# Side-chain changes in an antibody Fv against acylphosphatase

The starting design was an antibody Fv modelled against acylphosphatase.

Target sequence: MSDLASVQIAVYGLVQGVFFRYFTEQKARQLGLTGYVRNLPQEGTVEVRAEGERNKLETLINYLKVGPPTAKVTDVTTKWSEYTGGYFAFHIRH

Starting design: VH: QVQLVQSGAEVKKPGSSVKVSCKVSGGSLRNYLYNWVRQAPGQGLEWMGRIITVFGFINYAQKFQGRVTITADESTSTAYMELSSLRSEDTAVYYCARGDDDGILDIWGQGTMVTVSS VL: DIQMTQSPSSLSASVGDRVTITCQASQDIYDWLNWYQHKPGKAPNLLISDASKLQTGVPSRFSGSGSGTHFTFTISSLQPEDIATYYCQHDLTADYLTFGQGTKLEIK

The two are predicted to dock like this:
Amino acid sequence: MSDLASVQIAVYGLVQGVFFRYFTEQKARQLGLTGYVRNLPQEGTVEVRAEGERNKLETLINYLKVGPPTAKVTDVTTKWSEYTGGYFAFHIRH
Amino acid sequence: QVQLVQSGAEVKKPGSSVKVSCKVSGGSLRNYLYNWVRQAPGQGLEWMGRIITVFGFINYAQKFQGRVTITADESTSTAYMELSSLRSEDTAVYYCARGDDDGILDIWGQGTMVTVSS
Amino acid sequence: DIQMTQSPSSLSASVGDRVTITCQASQDIYDWLNWYQHKPGKAPNLLISDASKLQTGVPSRFSGSGSGTHFTFTISSLQPEDIATYYCQHDLTADYLTFGQGTKLEIK
């Protein structure tokens, strides 16, 4: 496939306890992406691993920069890597 | 103390619809998810769908897609579930259940018996 | 869809017995499994979240363990008030939430 990719994303701000993980899951599934989203309680951040078409991954990243109405996103960082095909769906991890 | 208070029991004919209400008492409807779960006689718990009120996302179980409509009204702090094209196998107790950001169903309504009989 | 299979479907035990109920998932659900108690005429009651986290106010005789695809719920010393149907539940499927078929527990 000409442009499948993987991305590791960290979301900073007021992002836990605001349904951020549910927002992410809905957007990722609508975009046809696989992977996971979880809270990192010690850091107060949200971690996302997503795989799929690069343009869809970039669209997801743009959604994450805004988040749901109850969130206040202050920063989003990304680390791109090669597509693994190791995820069958997108879901929330705890 | 927050409670979920559901509408009363209903008897319905096949082919009709039922709309069950779930009022949040002692708290706000906002910033939670509300699930609908039913139990037919002699059967286990069956998830029907949910609404995430903060952004209005609604998810339906595939079995009920096309027959169930879940809504919420913030002005009355009430969630609703409407099931159409009723059949005898839809006879059940219907529960609403609230979840927080983790999705764990920690507060349940008292249940609404819906009986579908010809 | 992730299928949840509980064992046994029913059981009968004496007061003071150790009771064990299992839940098998058709695919890896990590530790994202909850246990509920459902007594006749009452709404379901959450006992354990995330496989092993005992909820506030739940007696310490209740416990849970497991991860991946195999999970265990235990009552260390059965009490008369524990008569109920017990359900495992997860939220990792296209259906977003699935209950096991339930285990009906009775006292001899």

Numbering is sequential along each chain, and residues without a heavy-chain or light-chain label belong to the target.

CDR-H2 lay over a largely aromatic patch formed by Phe19, Tyr22, Phe23 and Pro68 to Thr70. In CDR-H3, heavy-chain Asp101 and Asp102 formed salt bridges with Arg21. The light chain reached helical Arg29 and the tail from His91 to His94.

All structures and outcomes here were computed, not measured. Each step was compared with the parent, the best design up to that point.

## Step 1: serine in place of light-chain Asp91, isoleucine in place of Leu92, tyrosine in place of Ala94

This variant's predicted affinity sank far below the parent's. Light-chain Leu92 had rested against His91, and light-chain Ala94 had grazed Arg29. The variant could not be placed reliably on the target, so contacts could not identify the cause.

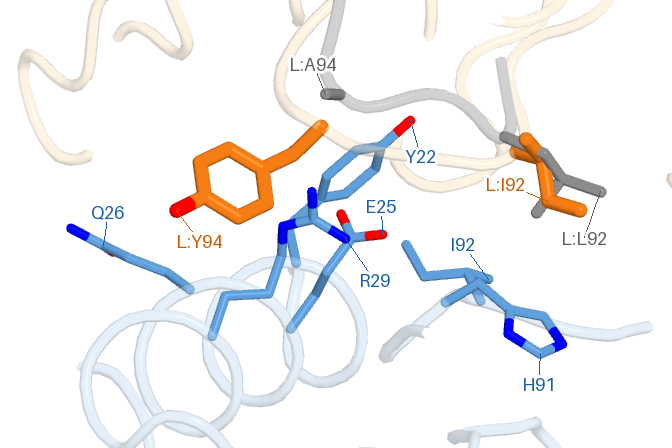
Isoleucine in place of light-chain Leu92 and tyrosine in place of Ala94 near the target's Arg29 and His91, with old side chains gray, new ones orange and target residues blue. In every panel, a dashed line is a polar contact in that particular model; a bond that most other predictions lack is treated as absent in the text.

## Step 2: alanine in place of heavy-chain Ile52, glutamate in place of Gly103

The pair produced much looser modelled binding. Both original residues had met Tyr22, the isoleucine through packing and the glycine through a backbone hydrogen bond. Removing nonpolar bulk while adding charge may have disturbed that site, but no trustworthy pose emerged.

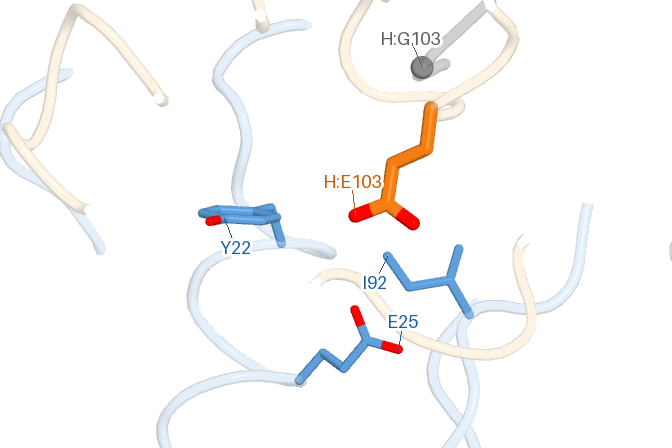
Glutamate in place of heavy-chain Gly103, with the target's Tyr22, Glu25 and Ile92.

## Step 3: methionine in place of heavy-chain Phe57, serine in place of light-chain Trp32 and Ala94

Incorporating these changes was predicted to boost affinity, and the variant became the parent. Light-chain Ser94 packed against Tyr22 and hydrogen-bonded to Glu25 through both backbone and side chain, which suggested that a small hydroxyl suited this polar helix face. Light-chain Asp95 gained a salt bridge to Arg29, and heavy-chain Met57 kept the packing on Gln26. Light-chain Ser32 gave up the tryptophan's contacts with His91 and Arg93, evidently an affordable loss in this combination.

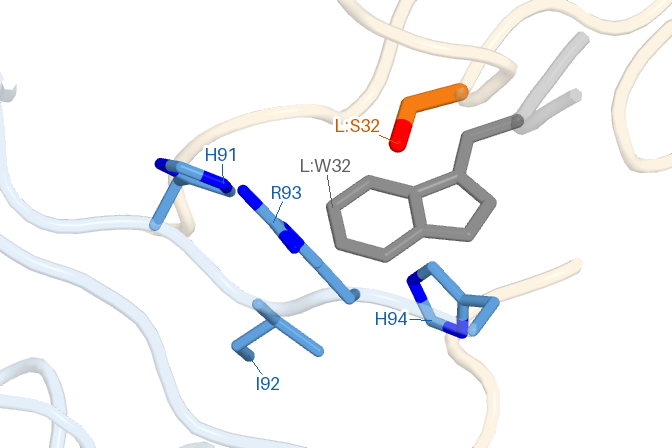
Serine in place of light-chain Trp32, beside the target's His91 to His94.

## Step 4: leucine in place of heavy-chain Ile52, tyrosine in place of Gly103, asparagine in place of light-chain Asp91

The variant's computed affinity fell below the parent's. Heavy-chain Tyr103 reached Ile92, and light-chain Asn91 engaged His94. However, heavy-chain Leu52 kept only Phe19 where isoleucine had also covered Tyr22, and heavy-chain Leu33 lost Tyr22 too. Poorer packing around that ring may have outweighed the gains.

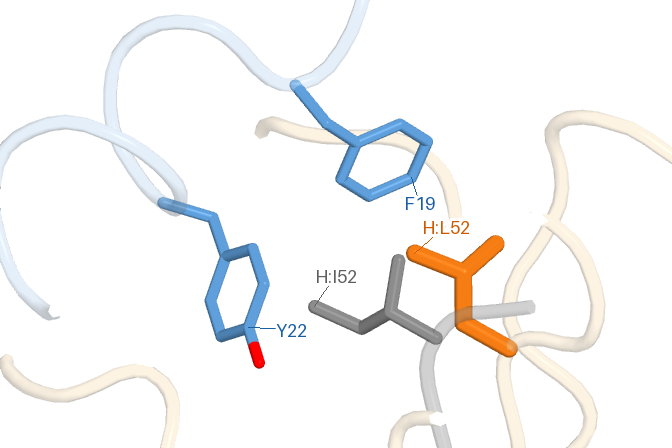
Leucine in place of heavy-chain Ile52, with the target's Phe19 and Tyr22.

## Step 5: serine in place of heavy-chain Val54, leucine in place of Asp101

These changes gave far looser predicted binding. Heavy-chain Leu101 still lay against Gly17 and Phe19, but without a carboxylate it lost the Arg21 salt bridge and the hydrogen bond to Gly17's backbone. Heavy-chain Ser54 merely brushed Phe19 and Thr70, where valine had packed. Either loss could have mattered.

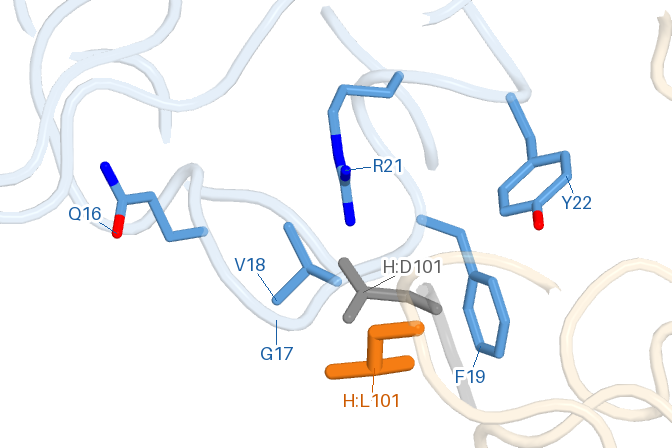
Leucine in place of heavy-chain Asp101, near the target's Gly17, Phe19 and Arg21.

## Step 6: asparagine in place of heavy-chain Asp101, alanine in place of Gly103

This pair was expected to reduce affinity. Heavy-chain Asn101 hydrogen-bonded to the backbone of Phe19 instead of Gly17, and its neutral amide could not form the Arg21 salt bridge. Heavy-chain Ala103 made no lasting contact. Charge therefore seemed to matter along with shape, though the alanine may have contributed.

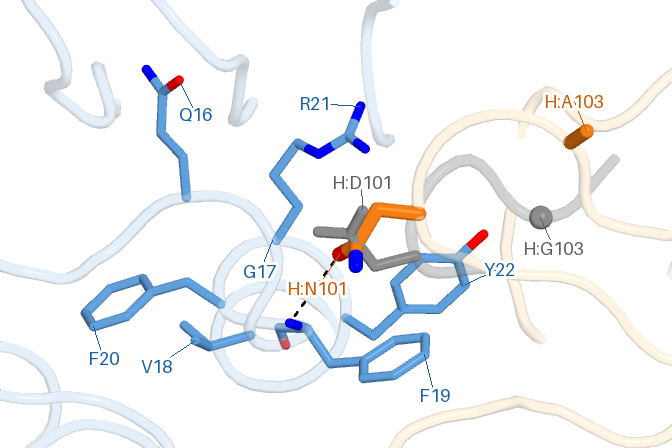
Asparagine in place of heavy-chain Asp101 and alanine in place of Gly103, with the target's Gly17 to Tyr22.

## Step 7: alanine in place of heavy-chain Asn31, leucine in place of Asp100, serine in place of light-chain Leu92

Predicted affinity stayed about level, and the parent was kept. Heavy-chain Leu100 gained packing on Gly17, while light-chain Ser92 lost the leucine's packing on His91. Heavy-chain Ala31 dropped contacts that had been faint anyway. Gains and losses may have cancelled.

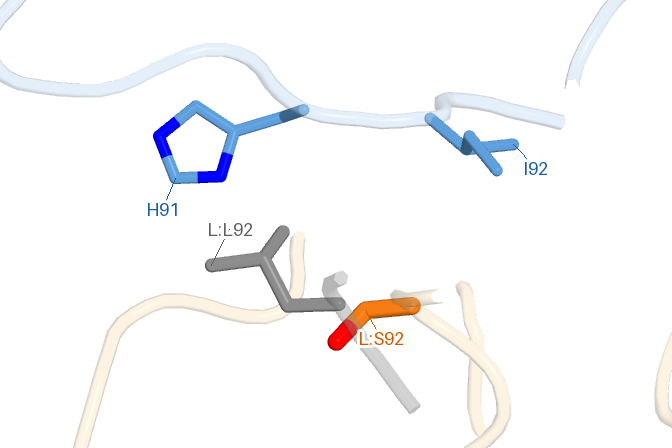
Serine in place of light-chain Leu92, beside the target's His91 and Ile92.

## Step 8: leucine in place of heavy-chain Phe55, glutamate in place of light-chain Asp95

The pair produced tighter modelled binding and was carried forward. Heavy-chain Leu55 traded Pro69 for Phe19 while keeping Tyr22, Phe23 and Pro68, so this hydrophobic patch apparently did not require a ring here. The longer light-chain Glu95 kept the Arg29 salt bridge and added packing against that arginine. Light-chain Thr93 also gained hydrogen bonds to Glu25 and Arg29.

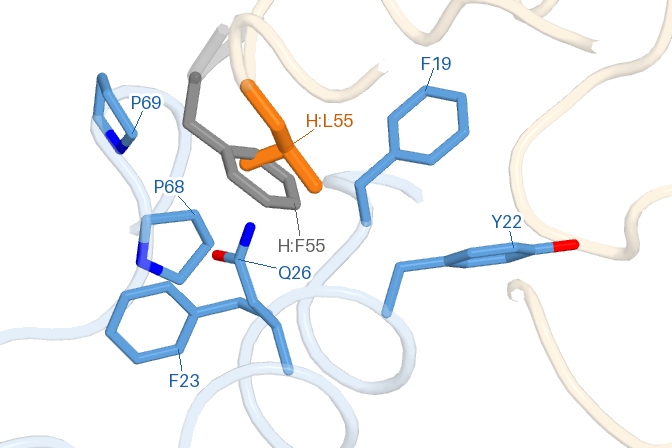
Leucine in place of heavy-chain Phe55, among the target's Phe19, Tyr22, Phe23 and Pro68.

## Step 9: arginine in place of light-chain Ser94, aspartate in place of Glu95

These changes were predicted to reduce affinity. Light-chain Arg94 lost the serine's hold on Tyr22 and Glu25 and only grazed Arg29, a like charge. Light-chain Asp95 made no stable contact. Since aspartate had bridged to Arg29 in an earlier parent, the bulky arginine was the likelier source of disruption.

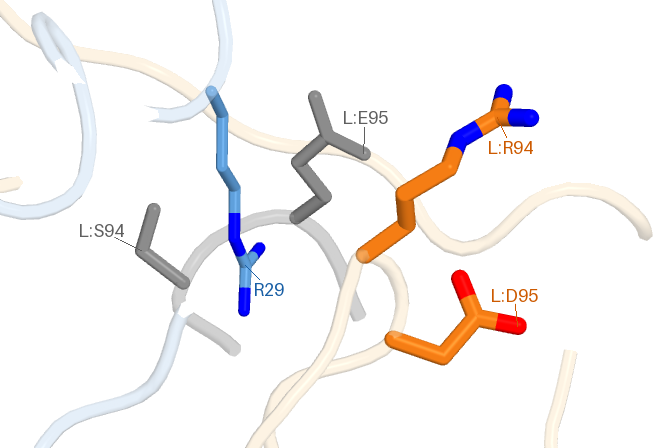
Arginine in place of light-chain Ser94 and aspartate in place of Glu95 near the target's Arg29, with the old binder laid onto the new pose.

## Step 10: glycine in place of heavy-chain Asp102, valine in place of light-chain Tyr30

Computed affinity dropped far below the parent's. Heavy-chain Gly102 had no side chain to pair with Arg21, and neighbouring heavy-chain Asp101 lost its bond to Gly17. Light-chain Val30 lost the tyrosine's packing and hydrogen bond with Arg93, probably for lack of reach. Two separate anchors had gone at once.

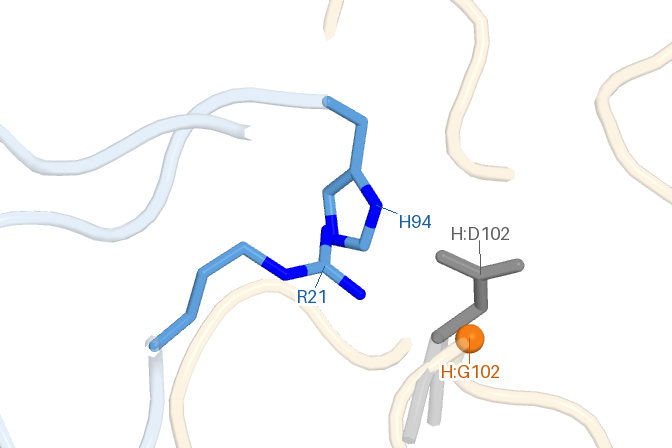
Glycine in place of heavy-chain Asp102, with the target's Arg21 and His94.

## Step 11: aspartate in place of heavy-chain Asn31, valine in place of light-chain Leu92

The pair gave tighter predicted binding and became the parent. The changed residues' own contacts explained little: heavy-chain Asp31 only skimmed Phe19, and light-chain Val92 kept the packing on His91 and the backbone pairing with Ile92. The gain may have been indirect, since light-chain Tyr30 now packed on His91 and moved its hydrogen bond there from Arg93, while the heavy-chain Asp102 backbone bonded to His94.

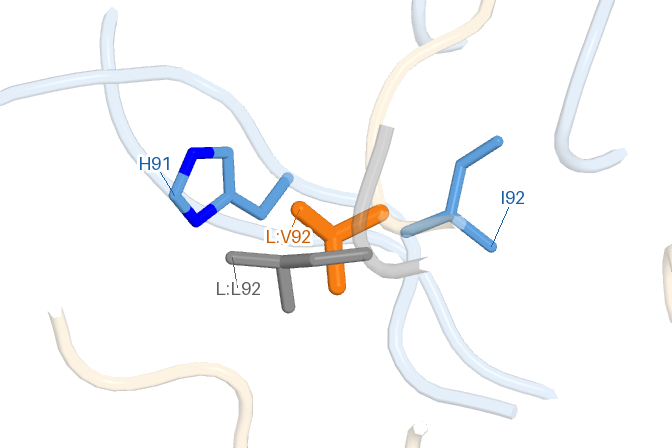
Valine in place of light-chain Leu92, beside the target's His91 and Ile92.

## Step 12: leucine in place of heavy-chain Ile52, aspartate in place of Gly103, glutamate in place of light-chain Tyr30

Incorporating these changes lowered the expected affinity. Heavy-chain Asp103 hydrogen-bonded to Tyr22, but heavy-chain Leu52 again missed that ring, suggesting that isoleucine's branching fitted better. Light-chain Glu30 gave up the tyrosine's contacts with His91 and Arg93, even though its charge might have suited the arginine.

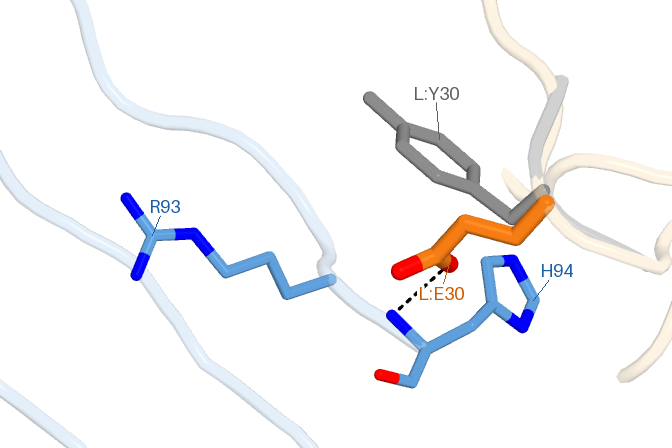
Glutamate in place of light-chain Tyr30 near the target's Arg93 and His94, with the old binder laid onto the new pose.

## Step 13: arginine in place of heavy-chain Val54, glutamate in place of Asp101, serine in place of light-chain Tyr30

Modelled affinity sank far below the parent's. Heavy-chain Glu101 kept the Arg21 salt bridge and added hydrogen bonds to Phe19, Tyr22 and Asn39, while heavy-chain Arg54 still packed on Thr70. But light-chain Ser30 lost the target's tail, and heavy-chain Leu55 came off Tyr22 and Phe23. The new polar contacts apparently could not repay the lost packing.

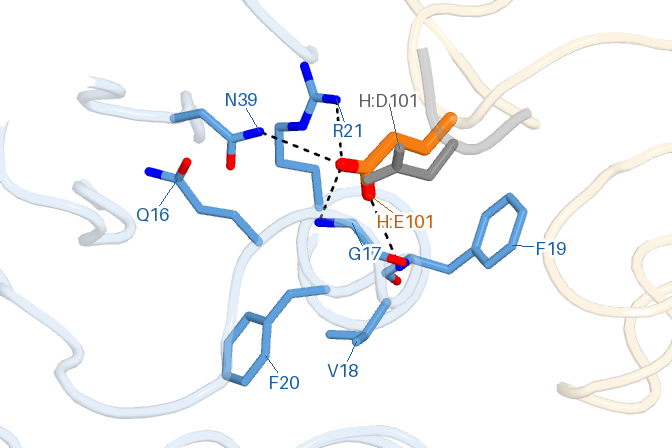
Glutamate in place of heavy-chain Asp101, with the target's Gly17, Phe19, Arg21 and Asn39.

## Step 14: arginine in place of light-chain Ser32, valine in place of Thr93, tyrosine in place of Ser94

The trio produced much looser predicted binding. Light-chain Arg32 gained hydrogen bonds to Ile92 and His94. However, light-chain Val93 lacked the hydroxyl that had bonded to Glu25, and light-chain Tyr94 merely packed against Arg29 where serine had bonded to both Glu25 and Arg29. Losing that polar network was the likely cost.

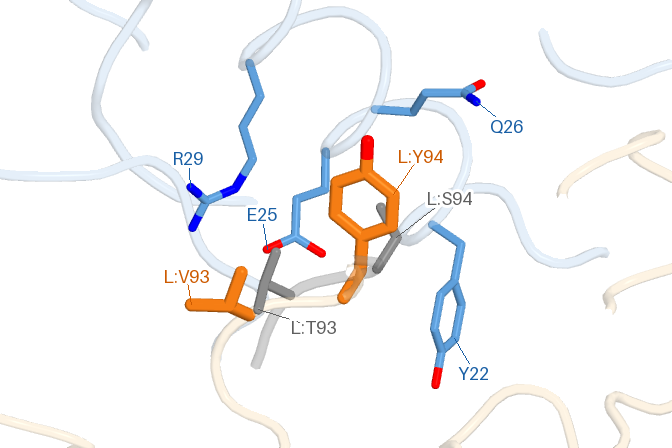
Tyrosine in place of light-chain Ser94 and valine in place of Thr93, facing the target's Tyr22, Glu25 and Arg29.

## Step 15: asparagine in place of heavy-chain Asp102, lysine in place of light-chain Asp31, glycine in place of Asp91

These changes were predicted to reduce affinity. Heavy-chain Asn102 made a hydrogen bond to Arg21 instead of a salt bridge, and light-chain Gly91 lost the aspartate's bonds to Tyr22 and His94. Light-chain residue 31 had no consistent contact either way, so the other two changes were the stronger suspects.

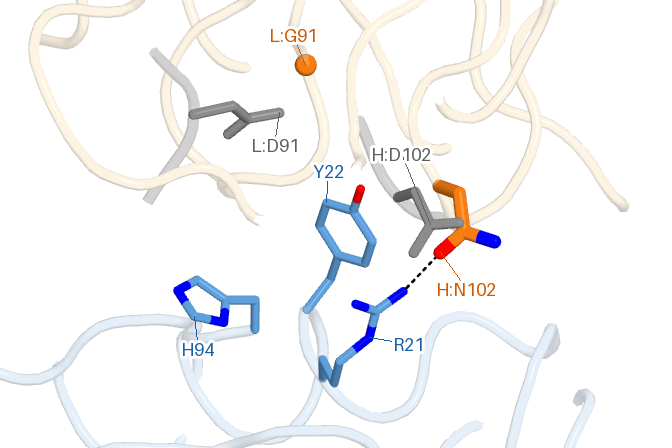
Asparagine in place of heavy-chain Asp102 and glycine in place of light-chain Asp91, with the target's Arg21, Tyr22 and His94.

## The final design and what the target wants

The best design came from step 11, with a confidently modelled interface and predicted binding far better than the start. It carried heavy-chain Asp31, Leu55 and Met57, and light-chain Ser32, Val92, Ser94 and Glu95.

Final design: VH: QVQLVQSGAEVKKPGSSVKVSCKVSGGSLRDYLYNWVRQAPGQGLEWMGRIITVLGMINYAQKFQGRVTITADESTSTAYMELSSLRSEDTAVYYCARGDDDGILDIWGQGTMVTVSS VL: DIQMTQSPSSLSASVGDRVTITCQASQDIYDSLNWYQHKPGKAPNLLISDASKLQTGVPSRFSGSGSGTHFTFTISSLQPEDIATYYCQHDVTSEYLTFGQGTKLEIK

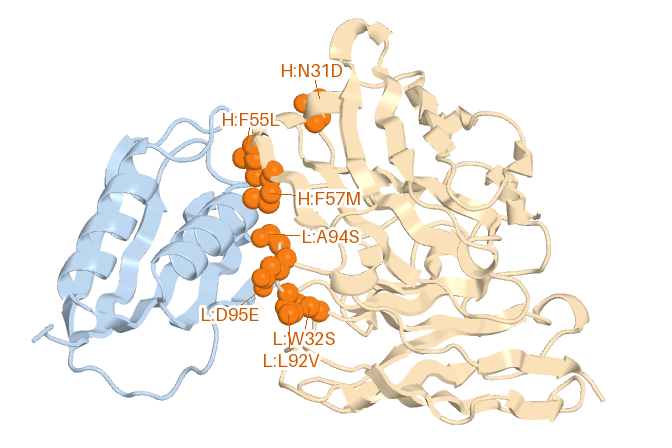
The final complex, with the target pale blue, the binder pale orange and side chains that differ from the start as orange spheres.

Because changes always came in groups, the lessons for single positions remained inferences. The predictions favored nonpolar cover for Phe19, Tyr22, Phe23 and Thr70, supplied by heavy-chain Leu33, Ile52, Val54 and Leu55, and aspartates at heavy-chain 101 and 102 for Arg21. Glu25 and Arg29 were best met by small hydroxyls at light-chain 93 and 94, with glutamate at 95. Along the tail, the predictions favored light-chain Tyr30 and Val92 against His91, and light-chain Asp91 linking Tyr22 and His94.

The changes to avoid, by the same predictions, were neutralizing the aspartates facing Arg21, putting bulk at light-chain 94, and replacing heavy-chain Ile52, heavy-chain Gly103 or light-chain Tyr30.